The starting design is a nanobody that sets all three CDR loops against the strands and connecting loops of IscA, an iron-binding Fe-S cluster assembly protein from Lentzea. All structures and outcomes here are computed predictions, untested by experiment.

Target: MLEMTPVAADVIRRLVEGESPSAGLRLDFADGDLRVTRADGPEEGDEVVTGRFGERVFVAPGSADYLDDKVLDARTDRDGTPVFGVSRR

Starting design: QLQLQESGPGLVKPSETLSLTCTVSGGSIKKDLLPWGWIRQPPGKGLEWIGHINFNGSTYYEPSLENRVTISVDTSKNQFSLKLSSVTAADTAVYYCARFDPFRDVGHRGQGTLVTVSS

Co-folded model of the target and the binder:
Amino acid sequence: MLEMTPVAADVIRRLVEGESPSAGLRLDFADGDLRVTRADGPEEGDEVVTGRFGERVFVAPGSADYLDDKVLDARTDRDGTPVFGVSRR
Amino acid sequence: QLQLQESGPGLVKPSETLSLTCTVSGGSIKKDLLPWGWIRQPPGKGLEWIGHINFNGSTYYEPSLENRVTISVDTSKNQFSLKLSSVTAADTAVYYCARFDPFRDVGHRGQGTLVTVSS
Repeated sequence: MLEMTPVAADVIRRLVEGESPSAGLRLDFADGDLRVTRADGPEEGDEVVTGRFGERVFVAPGSADYLDDKVLDARTDRDGTPVFGVSRR
Repeated sequence: QLQLQESGPGLVKPSETLSLTCTVSGGSIKKDLLPWGWIRQPPGKGLEWIGHINFNGSTYYEPSLENRVTISVDTSKNQFSLKLSSVTAADTAVYYCARFDPFRDVGHRGQGTLVTVSS
């Protein structure tokens, strides 16, 4: 049960502005590595997590167990650039 | 599967510029929203963070290196690079390219390449 913060949801909306309506953020955790990518839609076998305002997060097959106790968040670097990550609940 | 491979000269003369390239396969620098960057390990010492570049092109460098370091991306080749100017023997190290996870420790990294600064 991946959760997302309001900040992460807002950043997703901004990232996909002007993209396909099916676009979202894809999370793939494998071999101790989290990959965070822009995606035009879910890949086969992805779990879809939908935010309060239609934000879409695609969870790669095999990543659900790792992400079950996580919160997707976004922080800003020194110049205001958003950087995604996950933290334990 | 994401793979990172360092390339560049293994020997650099003092005062010259160290230049390395990281080739990314099994992933896309253009699409990946996590930062790409460089770490190094001098002989007999721990890992040292050099810097990284965010998906929007913003760069962050270790303060002691900031005046000498440049990290850049070539999305058409799916590569990113390190330039470290005015090198001395203190810059001798194994250099690793990496995809970082700023909410966690070091993310995925390459095998590393030894760069020796010597006359």

Numbering runs sequentially along each chain, with no antibody scheme. CDR1 pairs its backbone with target Val36 and Arg38, and CDR2 meets the target stretch from Asp77 to Pro82. CDR3 rests Phe103 on the target's strands and reaches toward target Gly32 and Asp33 with two arginines. Each round mutates the best design so far, called the template.

In round 1, Phe55Asn is predicted to be deleterious. The CDR2 phenylalanine lies against target Thr81 and Pro82, whereas the variant cannot be placed reliably on the target. A small amide is probably a poor substitute for the ring's nonpolar surface.

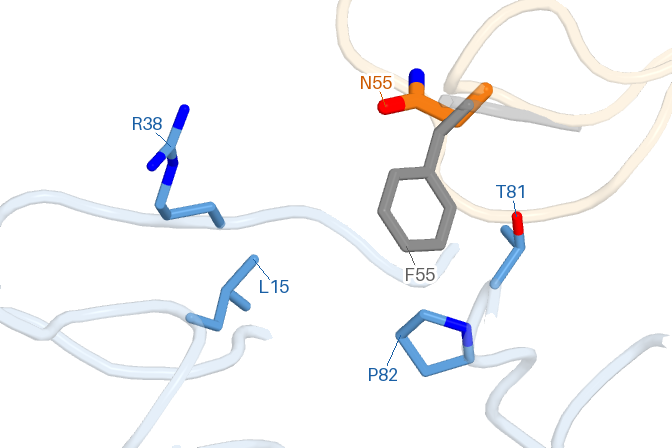
Phe55Asn near target Thr81 and Pro82, with the old side chain gray, the new one orange and target residues blue. These views use one predicted model apiece and draw its polar contacts as dashes; the discussion ignores those that don't recur across predictions.

Arg104Tyr, in round 2, is disfavored by the calculation. This CDR3 arginine hydrogen-bonds to target Tyr66 and the backbone of target Gly32. With tyrosine the binding mode becomes uncertain, perhaps because a rigid phenol cannot reproduce those bonds.

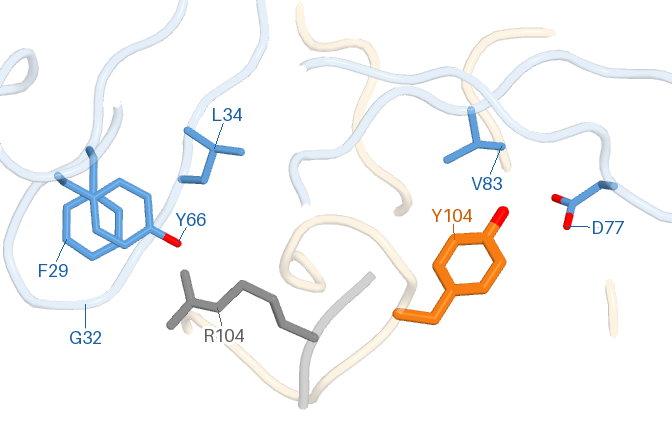
Arg104Tyr laid onto the earlier design's pose, with target Phe29, Gly32 and Tyr66.

Round 3 tests Asn54Val, which is expected to hurt. The CDR2 asparagine hydrogen-bonds to target Asp77 and touches target Thr81. Valine's side chain cannot donate that bond, which may be why no dependable pose emerges.

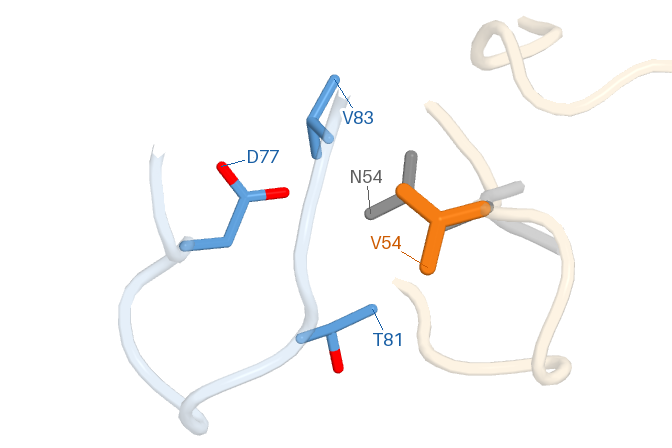
Asn54Val beside target Asp77, Thr81 and Val83.

Asp32Glu is predicted to be neutral in round 4. The CDR1 aspartate only grazes target Arg35, Val36 and Thr37, while the longer glutamate forms a salt bridge with Arg35 and leans on Thr37. Binder Phe55 also gains contact with target Leu15. These additions bring no clear advantage, so the template keeps aspartate.

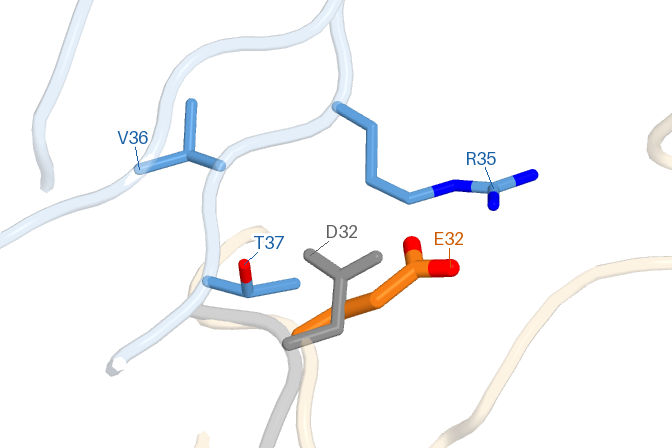
Asp32Glu beside target Arg35, Val36 and Thr37.

In round 5, Lys31Tyr comes out behind in the prediction. The CDR1 lysine shares a backbone-to-backbone hydrogen bond with target Arg38, and the variant has no well-defined placement. Tyrosine could in principle make the same bond, so this contact does not explain the loss.

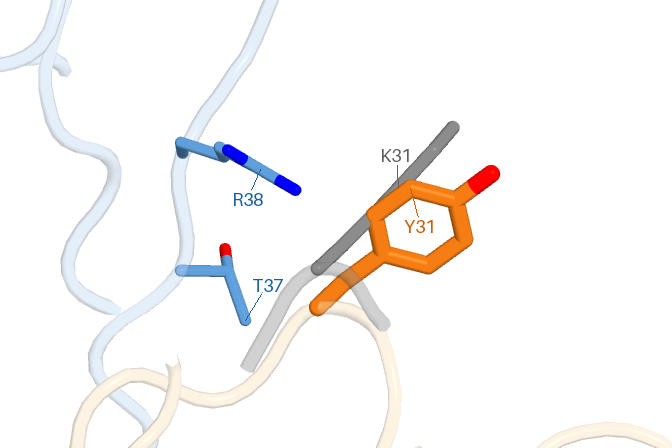
Lys31Tyr next to target Thr37 and Arg38.

The calculation strongly disfavors Leu33Phe in round 6. This CDR1 leucine pairs its backbone with target Val36 and nestles among target Val36, Thr37 and Phe84. The variant yields no convincing complex, suggesting that the site suits a branched aliphatic group but lacks room for a ring.

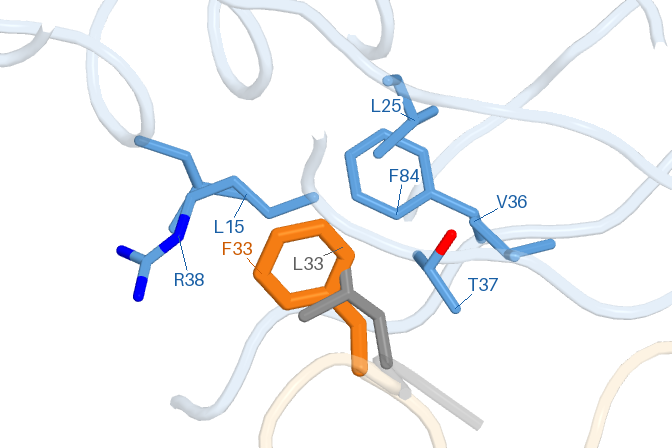
Leu33Phe among target Leu25, Val36, Thr37 and Phe84.

Gly26Met, in round 7, comes out level with the template and is not kept. Both residues hydrogen-bond to target Arg35 through the CDR1 backbone, and the added side chain finds no partner. Elsewhere, binder Tyr60 loses its bond to the backbone of target Asp79 at no evident cost.

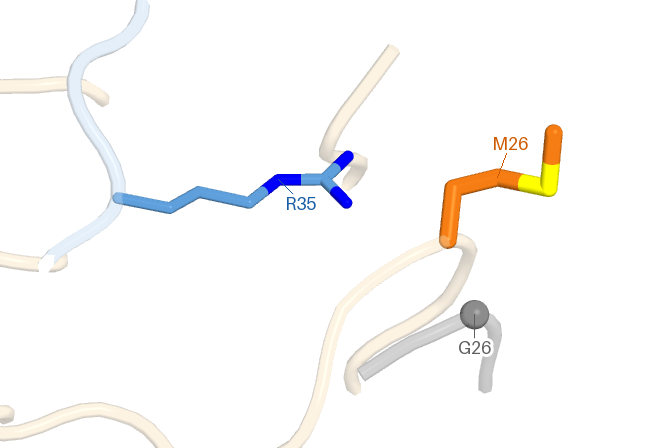
Gly26Met next to target Arg35.

Round 8 tests Tyr60Gln, which is predicted to be beneficial. The CDR2 tyrosine covers target Asp77, Arg78 and Asp79, hydrogen-bonding to both the side chain and backbone of Asp79. Glutamine keeps only the packing with Asp77 and Arg78, but binder Pro35 now meets target Val83, and binder Phe55 meets target Leu15. A slimmer polar residue may let the rest of the interface settle. This variant becomes the template.

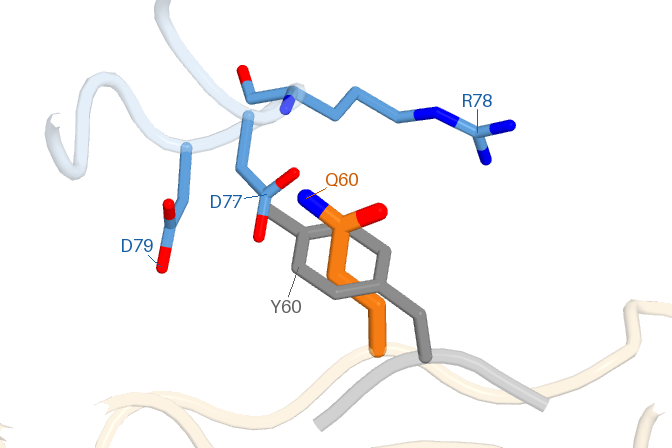
Tyr60Gln beside target Asp77, Arg78 and Asp79.

In round 9, Asp101Arg comes out far behind in the prediction. The CDR3 aspartate has no persistent contact with the target, yet its replacement leaves the pose uncertain. Direct contacts offer no explanation, although the charge reversal could disturb the loop's shape.

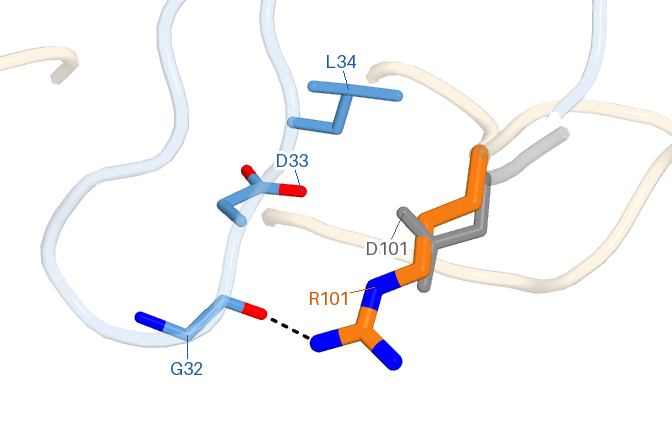
Asp101Arg with target Gly32, Asp33 and Leu34.

Arg99Leu, in round 10, is expected to help. The CDR3 arginine makes a salt bridge with target Asp33 and a hydrogen bond to the backbone of target Leu34, while leucine merely brushes target Leu34 and Arg35. The gains appear elsewhere: binder Leu2 meets target Arg35, and binder Asp32 forms a salt bridge with that arginine and touches target Thr37. Removing a nearby positive charge may make Arg35 easier to engage. Leu99 joins Gln60 in the template.

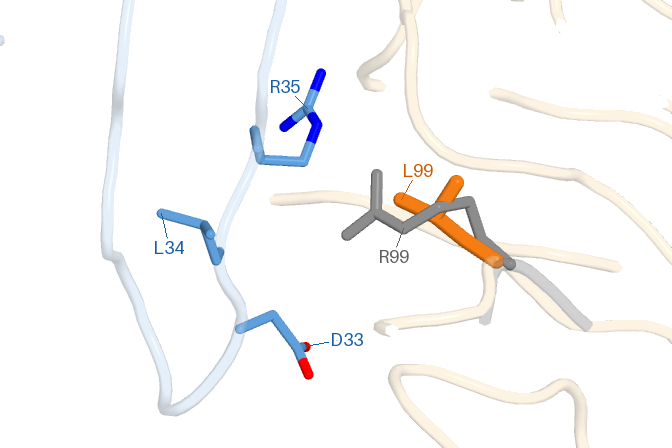
Arg99Leu beside target Asp33, Leu34 and Arg35.

Round 11 returns to Asp32Glu, which is strongly favored by the calculation. Glutamate preserves the aspartate's salt bridge with target Arg35 and its contact with target Thr37, and adds a hydrogen bond to the backbone of target Val36. Binder Phe55 and Phe103 also gain contacts with target Pro82 and Ala74, respectively. The mutation is carried forward. Since it is neutral in round 4, its value appears to depend on Gln60, Leu99 or both, which shows why a neutral mutation can be worth retesting on a changed template.

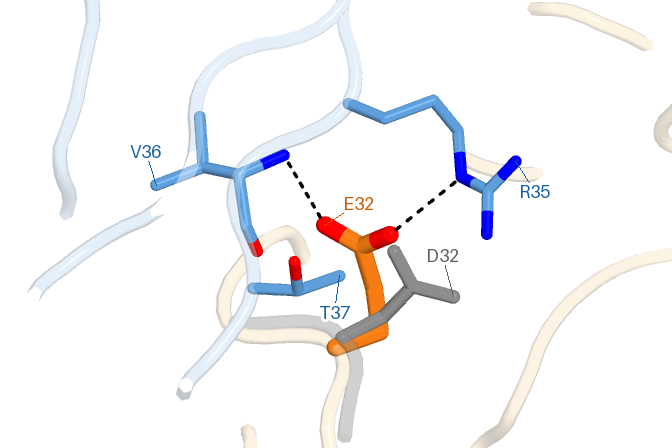
Asp32Glu with target Arg35, Val36 and Thr37.

In round 12, Arg104Lys is predicted to be deleterious. Arginine hydrogen-bonds to the backbone of target Gly32, which lysine scarcely reaches, and CDR2 loses contacts with target Asp77, Thr81 and Pro82. Positive charge alone seems insufficient without the reach and geometry of the guanidinium group.

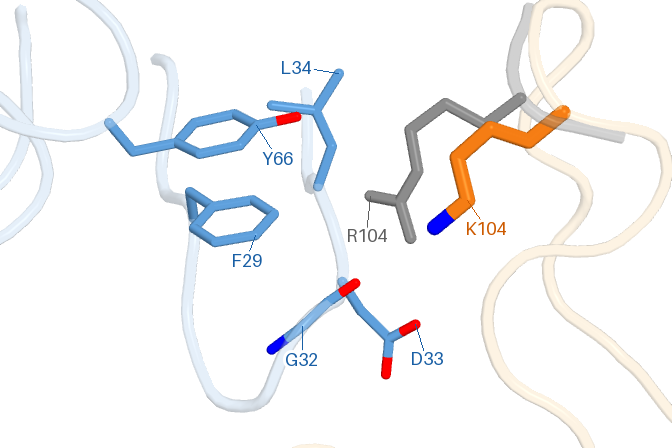
Arg104Lys near target Gly32, Asp33 and Tyr66.

Round 13 revisits Arg104Tyr, which is expected to hurt severely. Tyrosine gives up the bond to target Gly32 and lies against target Val86, while binder Phe103 loses its own contact with that valine. All three tests at this position are consistent with a need for arginine's bond to the target backbone.

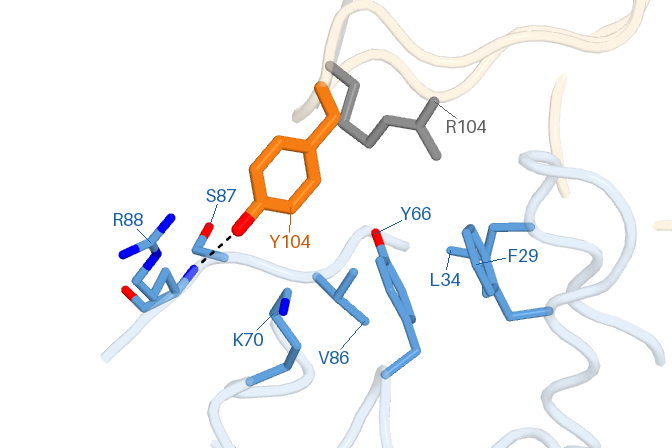
Arg104Tyr with target Phe29, Tyr66 and Val86.

Asn54His falls far behind in the prediction for round 14. Histidine retains the hydrogen bond to target Asp77 and the contact with target Thr81, and also presses against Asp77. However, binder Asn56 loses both its bond and its packing with Thr81, and binder Phe55 leaves target Pro82. Taken with the valine result, this suggests that the position needs a hydrogen-bond donor compact enough to leave its neighbors in place.

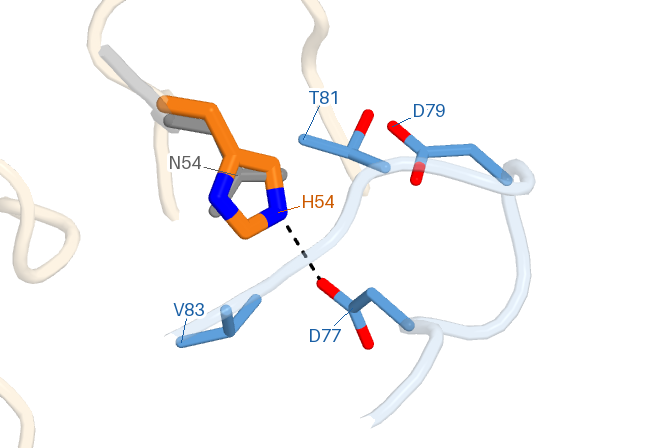
Asn54His beside target Asp77, Asp79 and Thr81.

In round 15, the calculation disfavors Gly107Ser. The CDR3 glycine only skims target Asp33, whereas serine hydrogen-bonds to the backbone of target Leu34. Binder Leu34 and Pro35 gain packing, but binder Gln60 switches its hydrogen bond from target Asp77 to Arg78, and binder Phe103 loses target Ala74. These shifts may outweigh the new bond, though the contacts give no clear verdict.

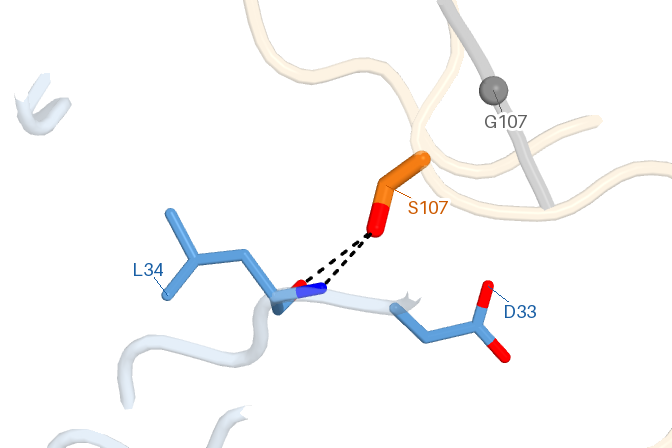
Gly107Ser next to target Asp33 and Leu34.

Lys31Asp, in round 16, is expected to hurt. Like lysine, aspartate touches target Thr37 and pairs its backbone with target Arg38. Farther away, binder Pro35 and His108 gain contacts, while binder Phe55, Gln60 and Phe103 lose interactions with target Pro82, Asp77 and Ala74, respectively. The local contacts do not explain the outcome, but lysine's charge or flexibility may matter, since tyrosine and aspartate both give these up.

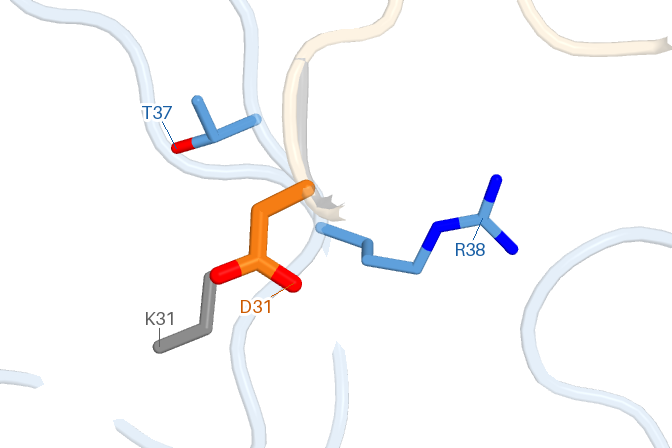
Lys31Asp next to target Thr37 and Arg38.

The best design of the series is Asp32Glu + Tyr60Gln + Arg99Leu. It comes out far ahead of the start in the prediction, with a confidently modelled interface.

Final design: QLQLQESGPGLVKPSETLSLTCTVSGGSIKKELLPWGWIRQPPGKGLEWIGHINFNGSTQYEPSLENRVTISVDTSKNQFSLKLSSVTAADTAVYYCALFDPFRDVGHRGQGTLVTVSS

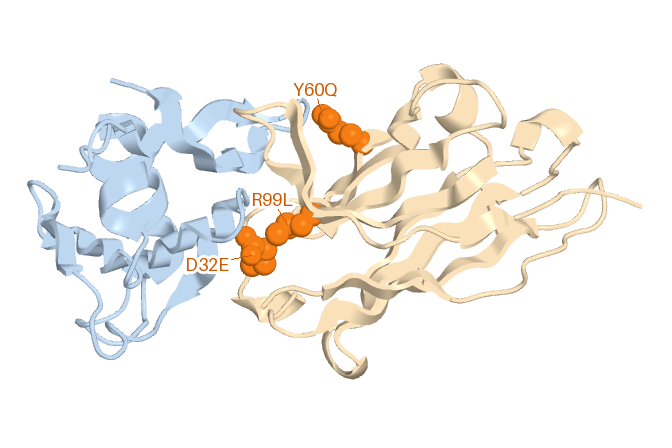
The final complex, with the target pale blue, the binder pale orange and the side chains that differ from the start as orange spheres.

Against this target, the predictions favor a binder whose CDR1 runs along the strand from target Arg35 to Arg38. There the binder does best with lysine at 31, glutamate at 32 to reach target Arg35 and the Val36 backbone, and leucine at 33 to fit beside target Phe84. In CDR2, they favor compact polar residues facing target Asp77 and Thr81, notably Asn54 and Gln60, with Phe55 covering target Leu15 and Pro82. In CDR3, the preferred design keeps Phe103 spread across the target's strands and Arg104 bonded to the backbone of target Gly32, with leucine in place of arginine at 99.

The calculations disfavor rings at binder positions 31, 33, 54 and 104, along with aspartate at 31, valine at 54, asparagine at 55 and lysine at 104. They also argue against arginine at 101 and serine at 107, although the original residues there hardly meet the target. A new local bond is best judged by what happens across all three loops.